# Stepwise changes to a minibinder against a gammaproteobacterial GNAT protein

The target is an acetyltransferase (GNAT) domain-containing protein from Gammaproteobacteria.

Target sequence: MKIFEADETYLMALNTFYLVQGYHSDWGKKERAFIATDNNQIVGAVKIELNYGVSVLRGMYISKKYQSNGLGTAFIKHIEPILNQTVSYCMPFSHLRDFYSQIGFKVVNPESYPAFLAKRYYGYESKGYKVIAMYRENTT

Starting binder sequence: QLSEKEIDKLLKELIKEFKETFKKFMAYYFKYRKSMTKLQFEDWINNLKELFENFKDNYKEIKKGKKLDPFFRKDIP

Here is the predicted structure of the unmutated complex.
């Protein structure tokens, strides 16, 4: 099982994978996508949105039957060098705090976010999502 | 434990979400049907099966009336 960056030939497969996971945000033009496959089927994915000079880690999903197999850790380790190039943010569900801390994300006050991300955070909160705001320094 | 009223509300929400997701899922099929490879079609079929299995599993859990968070947030920013 390999983790690699998806090119556009995976566009349909990635978007349908996300729909099955309950994630309704299509792969966007400002986003790089990284996938894992088994028998030509996507079993895990994550996206990095590059916007306003910062990185936003988004859309981290692993197929239910592949969860607890270390694939999530493999994904964040694979993308860590890419995240090193900028300041990075993520807004995971609160139970995932320790998972993202593995690569240096720290919990911060959402008021410290750039305006477009602070707005996004409060939008999720208003929908009843139990998310936390996390921040990662660049290391270049 | 959920009441019958709470169960009915959650089932209606589940069915509504499933219908919206299924419509998007079919839209991807029609968008790509003329360019789709055999492997891409097989992938789409397998994802369709998983979509129905997820719906069936969630429906059963809600019918049992167990006090769960059946709408666990899957939209991670």
């Amino acid at each position: 099982m390999k983790i690699f960056e998806a090119d556009e030939t995976y566009l349909m497969a990635l978007n349908t994978f996300y729909l099955v996971q309950g994630y309704h945000s299509d792969w966007g033009k400002k986003e790089r996508a990284f996938i894992a496959t088994d028998n030509n089927q996507i079993v895990g994915a994550v996206k990095i949105e590059l916007n306003y000079g910062v990185s936003v880690l988004r859309g981290m999903y692993i197929s239910k039957k592949y969860q607890s197999n270390g694939l999530g850790t493999a994904f964040i380790k694979h993308i860590e060098p890419i995240l090193n190039q900028t300041v990075s943010y993520c807004m995971p569900f609160s139970h995932l705090r320790d998972f993202y801390s593995q690569i240096g994300f720290k919990v911060v006050n959402p008021e410290s976010y750039p305006a477009f991300l602070a707005k996004r955070y409060y939008g999720y909160e208003s929908k009843g999502y139990k998310v936390i705001a996390m921040y990662r320094e660049n290391t270049t | 434990q959920l009441s019958e009223k709470e169960i009915d509300k959650l089932l209606k929400e589940l069915i509504k979400e499933f219908k919206e997701t299924f419509k998007k899922f079919m839209a991807y099929y029609f968008k790509y049907r003329k360019s789709m490879t055999k492997l891409q079609f097989e992938d789409w079929i397998n994802n369709l099966k998983e979509l129905f299995e997820n719906f069936k599993d969630n429906y059963k859990e809600i019918k049992k009336g167990k006090k769960l968070d059946p709408f666990f947030r899957k939209d991670i920013p």

Every structure and binding outcome described here comes from computation rather than experiment.

## 1. F25N/R73Y

The F25N/R73Y mutant is predicted to associate with the target far less readily than the parent, here the starting binder. In the parent, F25 in helix 1 packs against target T16 and L19, while loop residue R73 only grazes the target. The mutant yields no reliable bound structure. A polar asparagine plausibly undermines the nonpolar contact, although R73Y may also contribute.

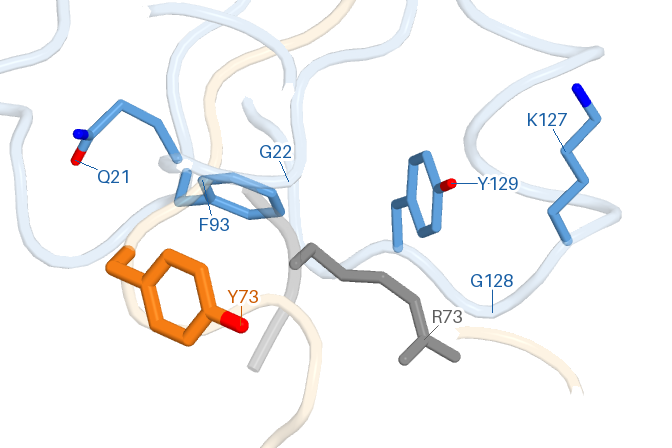
R73Y near target F93, K127 and Y129, with the mutant overlaid on the parent's pose (old side chain gray, new orange, target residues blue). In every panel, a dashed line is a polar contact in that particular model; the text goes by what most predictions agree on, which may be fewer bonds.

## 2. K24D/F25V

Once K24D/F25V is introduced, the binder is predicted to bind more weakly. Both helix 1 positions still touch target L19, but D24 lacks the lysine's hydrogen bond to target H24, and binder T21 loses its bond to that histidine too. The shorter side chains may cover this surface less well.

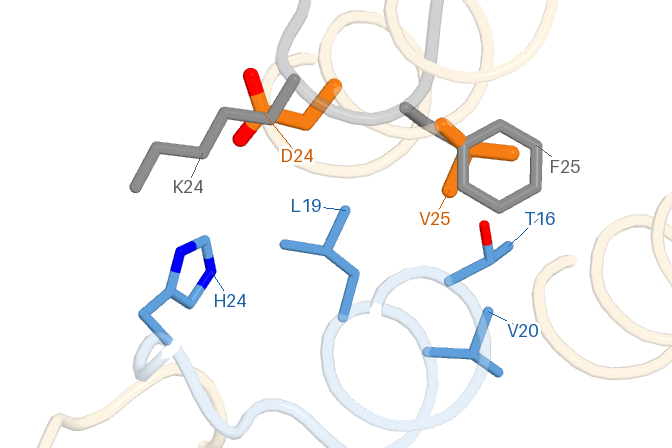
K24D and F25V with target T16, L19, V20 and H24.

## 3. N47L/I76D

Introducing N47L/I76D lowers the predicted affinity. In helix 2, L47 extends its packing from target V20 to T16 and F17. In the C-terminal loop, I76 lies against target Y61 and F93 and pairs with the backbone of G59, whereas D76 contacts only target Y23. Placing a charge at this aromatic patch is the likelier cost.

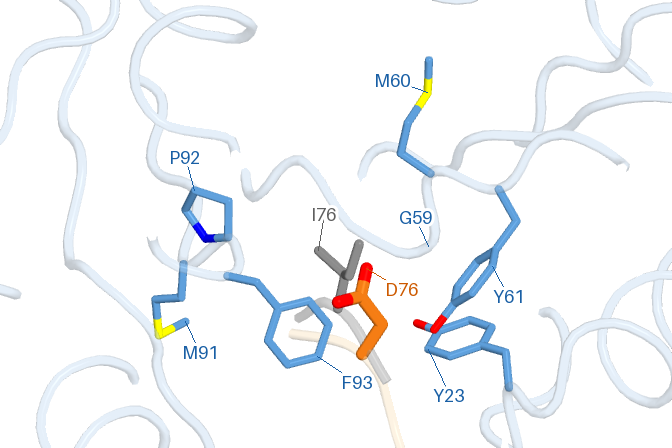
I76D with target Y23, G59, Y61 and F93.

## 4. L51Y/F72I

With L51Y/F72I installed, the binder is expected to be roughly equivalent to the parent. Tyrosine at helix 2 position 51 rests on target V20 as leucine does, and neither residue at loop position 72 makes a lasting contact. Hydrogen bonds gained and lost elsewhere may offset one another.

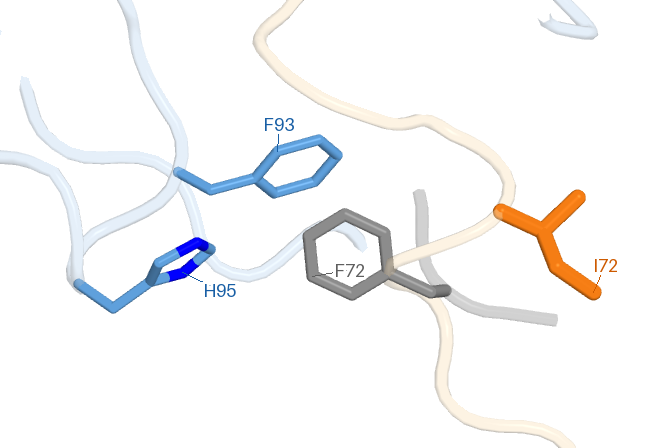
F72I near target F93 and H95.

## 5. L51V/R73E

The L51V/R73E changes increase the predicted affinity, and this mutant becomes the parent. V51 keeps the contact with target V20, while E73 settles against target Q67. Binder E17 and K24 also gain hydrogen bonds to target H24. Position 51 seems to accept nonpolar groups of different sizes, but the gain cannot be assigned to either change.

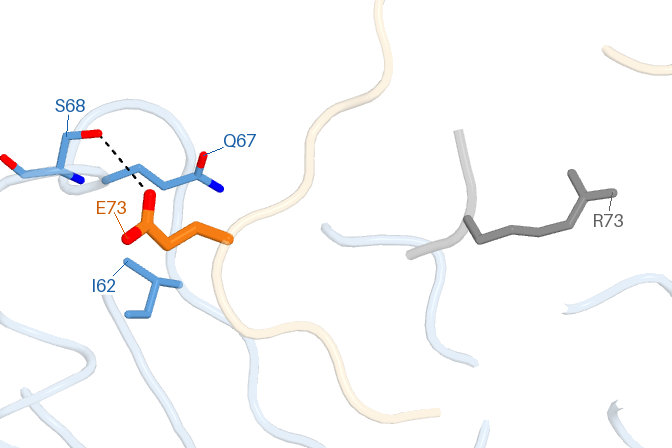
R73E with target I62, Q67 and S68, the previous binder overlaid on the new pose.

## 6. E20I/F25M

E20I/F25M improves predicted binding, and both changes are carried forward. In helix 1, I20 brushes target H24, where the glutamate has no steady contact, and M25 preserves the packing against target T16 and L19. Binder N47 now also reaches target T16. Long, flexible and nonpolar, methionine may fit here better than asparagine or valine, though its effect is not isolated.

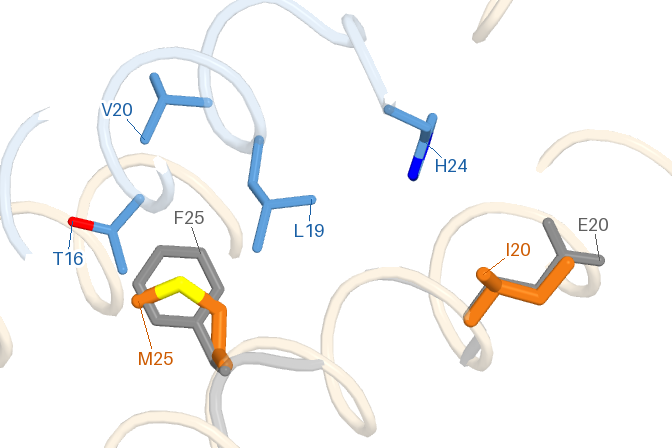
E20I and F25M with target T16, L19, V20 and H24.

## 7. Y28I/D43Q

The Y28I/D43Q mutant is predicted to associate about as readily as the parent, which is retained. In helix 1, I28 gives up the tyrosine's hydrogen bond to target D26 and its contact with L19, but packs against target M12, N15 and T16. In helix 2, Q43 trades a bond to target Q41 for one to the N40 backbone and touches target A13. A loss at one position could be masking a gain at the other.

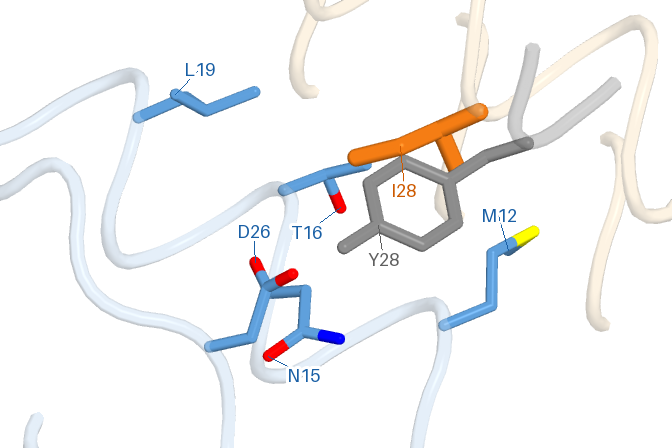
Y28I with target M12, N15, T16, L19 and D26.

## 8. K24F/Y28D

Once K24F/Y28D is introduced, the binder is predicted to be much weaker, and no dependable pose emerges. Phenylalanine cannot reproduce the K24 side-chain hydrogen bond to target H24. Aspartate removes the Y28 ring from target L19 and would put a negative charge near target D26. Since isoleucine appears tolerated at 28, charge and lost packing probably matter more than the missing hydroxyl.

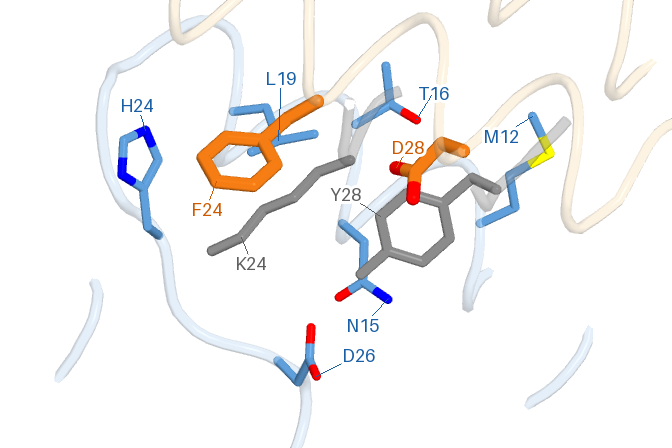
K24F and Y28D with target M12, N15, T16, L19, H24 and D26.

## 9. Y32H/I76A

Introducing Y32H/I76A lowers the computed affinity. H32, in helix 1, still meets target M12, but with a smaller, more polar ring. In this parent, I76 packs against target M60 and Y100 and pairs with the M60 backbone; A76 instead touches target F93 and bonds through its backbone to Y61. Reduced nonpolar bulk at either position could explain the decline.

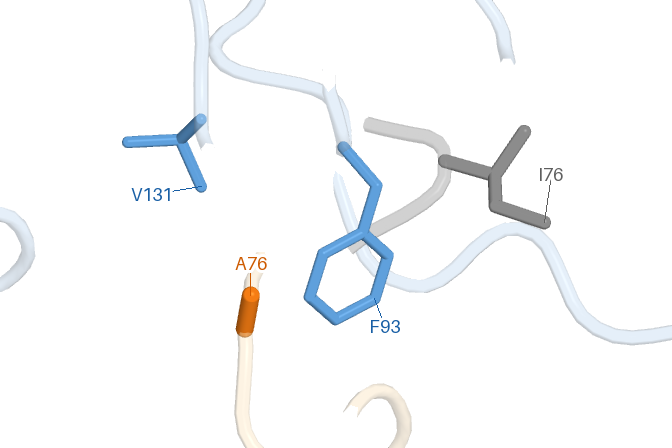
I76A with target F93 and V131, the parent overlaid on the new pose.

## 10. F71N/F72Y

With F71N/F72Y installed, the binder is expected to match the parent, which stays in place. Neither loop phenylalanine is firmly engaged in the parent. N71 skims target Q21, Y61 and Q67, and Y72 leans on target H95, but these contacts appear to add little.

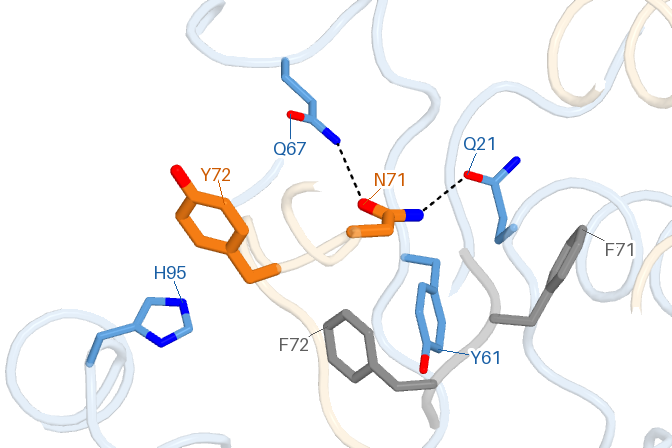
F71N and F72Y with target Q21, Y61, Q67 and H95, the parent overlaid on the new pose.

## 11. E50K/F72Q

The E50K/F72Q changes leave the predicted affinity essentially unaltered and are not kept. In helix 2, K50 lies against target V20 just as the glutamate does, suggesting that this contact uses the aliphatic part of the side chain regardless of charge. Q72, like the phenylalanine, remains peripheral.

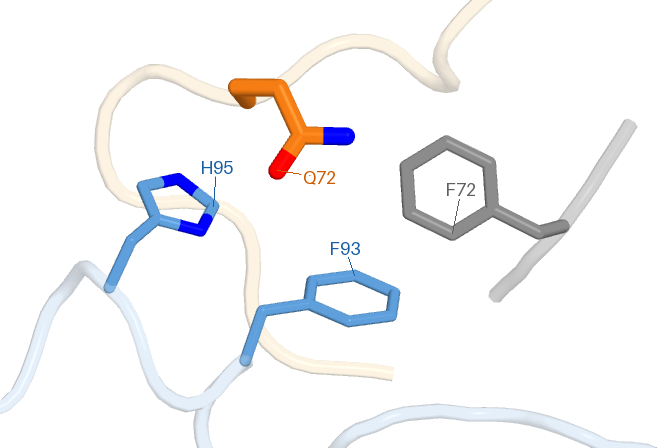
F72Q near target F93 and H95, the parent overlaid on the new pose.

## 12. E17D/Y32L

E17D/Y32L sharply reduces predicted binding. In helix 1, D17 forms a hydrogen bond to target H24, and L32 still packs against target M12. Binder K24 swaps its bond to the target H24 side chain for one to the backbone, and binder N47 loses a bond to target T16. These shifts do not explain so large a drop. Both replacements of Y32 occur in poorer mutants, hinting that the tyrosine matters.

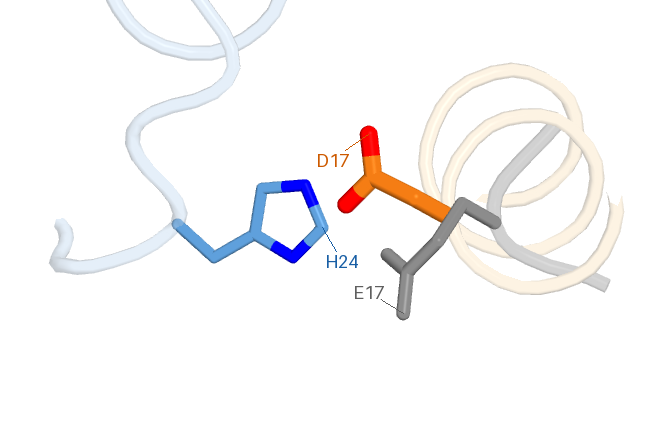
E17D with target H24.

## 13. D43Q/P77E

The D43Q/P77E mutant is predicted to associate more readily than the parent and replaces it. Q43 again touches target A13 and bonds to the N40 backbone, while binder L39 packs against target N40. At the C terminus, E77 makes a backbone hydrogen bond to target Y124, where the proline has only glancing contacts. Binder I76 loses its packing against target M60 and Y100. Because D43Q gives no net gain alongside Y28I, either P77E helps here or Y28I hides a benefit there.

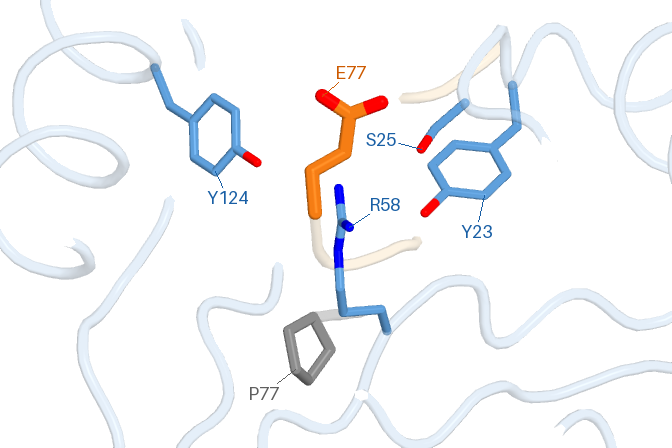
P77E with target Y23, S25, R58 and Y124, the previous binder overlaid on the new pose.

## 14. P70D/D75R

Once P70D/D75R is introduced, predicted binding is neither tighter nor weaker, so the parent stands. Loop position 70 has no stable target contact with either residue. Position 75 moves from target Y61 to Y129, suggesting that this loop can exchange one aromatic partner for another at little cost.

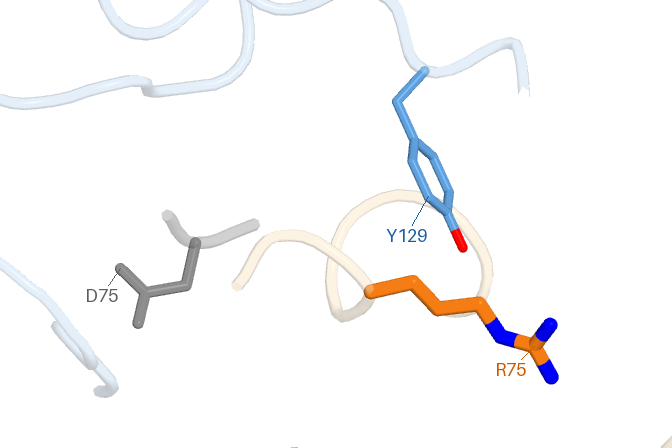
D75R with target Y129, the parent overlaid on the new pose.

## 15. K74Q/D75R

Introducing K74Q/D75R keeps the predicted affinity near that of the parent, which is again retained. Both loop residues lose their packing against target Y61 and make only fleeting contacts, and the bond from binder E77 to target Y124 disappears. None of these interactions seems essential.

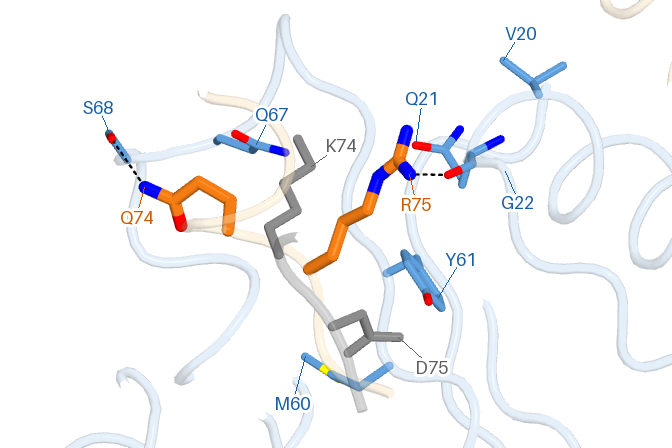
K74Q and D75R with target Q21, G22, M60, Y61 and Q67, the parent overlaid on the new pose.

## 16. N58Y/K74Q

With N58Y/K74Q installed, the binder is expected to be on a par with the parent, and neither change is adopted. Helix 2 position 58 makes no persistent target contact before or after. Q74 rests on target Y61 as the lysine does, so a positive charge appears unnecessary there.

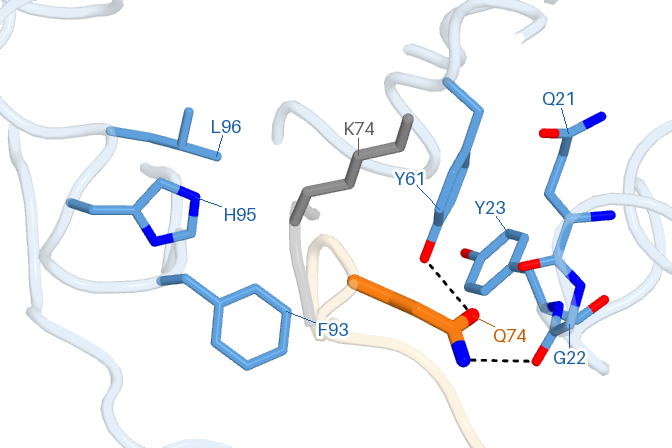
K74Q with target Q21, G22, Y23, Y61 and F93.

## Final design and target preferences

The best design is mutant 13, which carries E20I/F25M/D43Q/L51V/R73E/P77E. It is predicted to bind far better than the starting binder, with a confidently modelled interface.

Final binder sequence: QLSEKEIDKLLKELIKEFKITFKKMMAYYFKYRKSMTKLQFEQWINNLKEVFENFKDNYKEIKKGKKLDPFFEKDIE

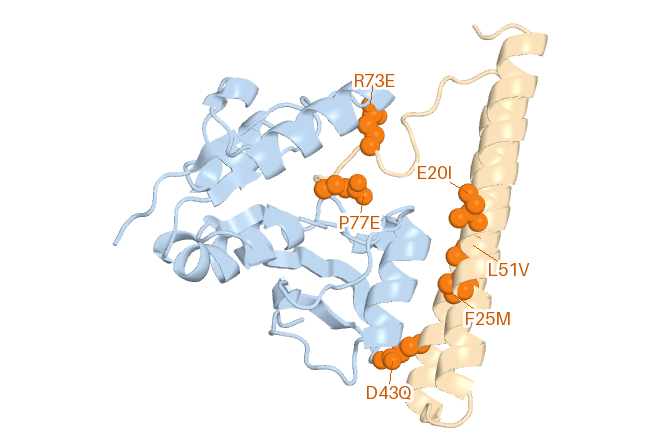
The final complex, with the target pale blue, the binder pale orange and side chains that differ from the start as orange spheres.

The predictions favor nonpolar coverage of the target helix bearing M12, T16, L19 and V20. On the binder, this means methionine or a similarly substantial nonpolar residue at 25, tyrosine or possibly isoleucine at 28, and tyrosine at 32, which joins M36 and W44 around target M12. Binder positions 50 and 51 need hydrocarbon surface against target V20, with latitude in charge at 50 and in size at 51.

Hydrogen bonds border this patch. Binder E17 and K24 engage target H24, Y28 engages target N15 and D26, and N47 engages target T16. Binder Q40, Q43 and N54 bond to the target backbone at T9, N40 and V20, respectively.

The binder's C-terminal loop, near target Y61, F93 and Y124, is more permissive, especially at positions 70–72, 74 and 75. Both replacements of I76 accompany weaker predicted binding, although it has no steady contact in the final model. With the caveat that all changes come in pairs, the predictions argue against replacing K24 or Y32, a small or polar residue at 25, aspartate at 28, and aspartate or alanine at 76.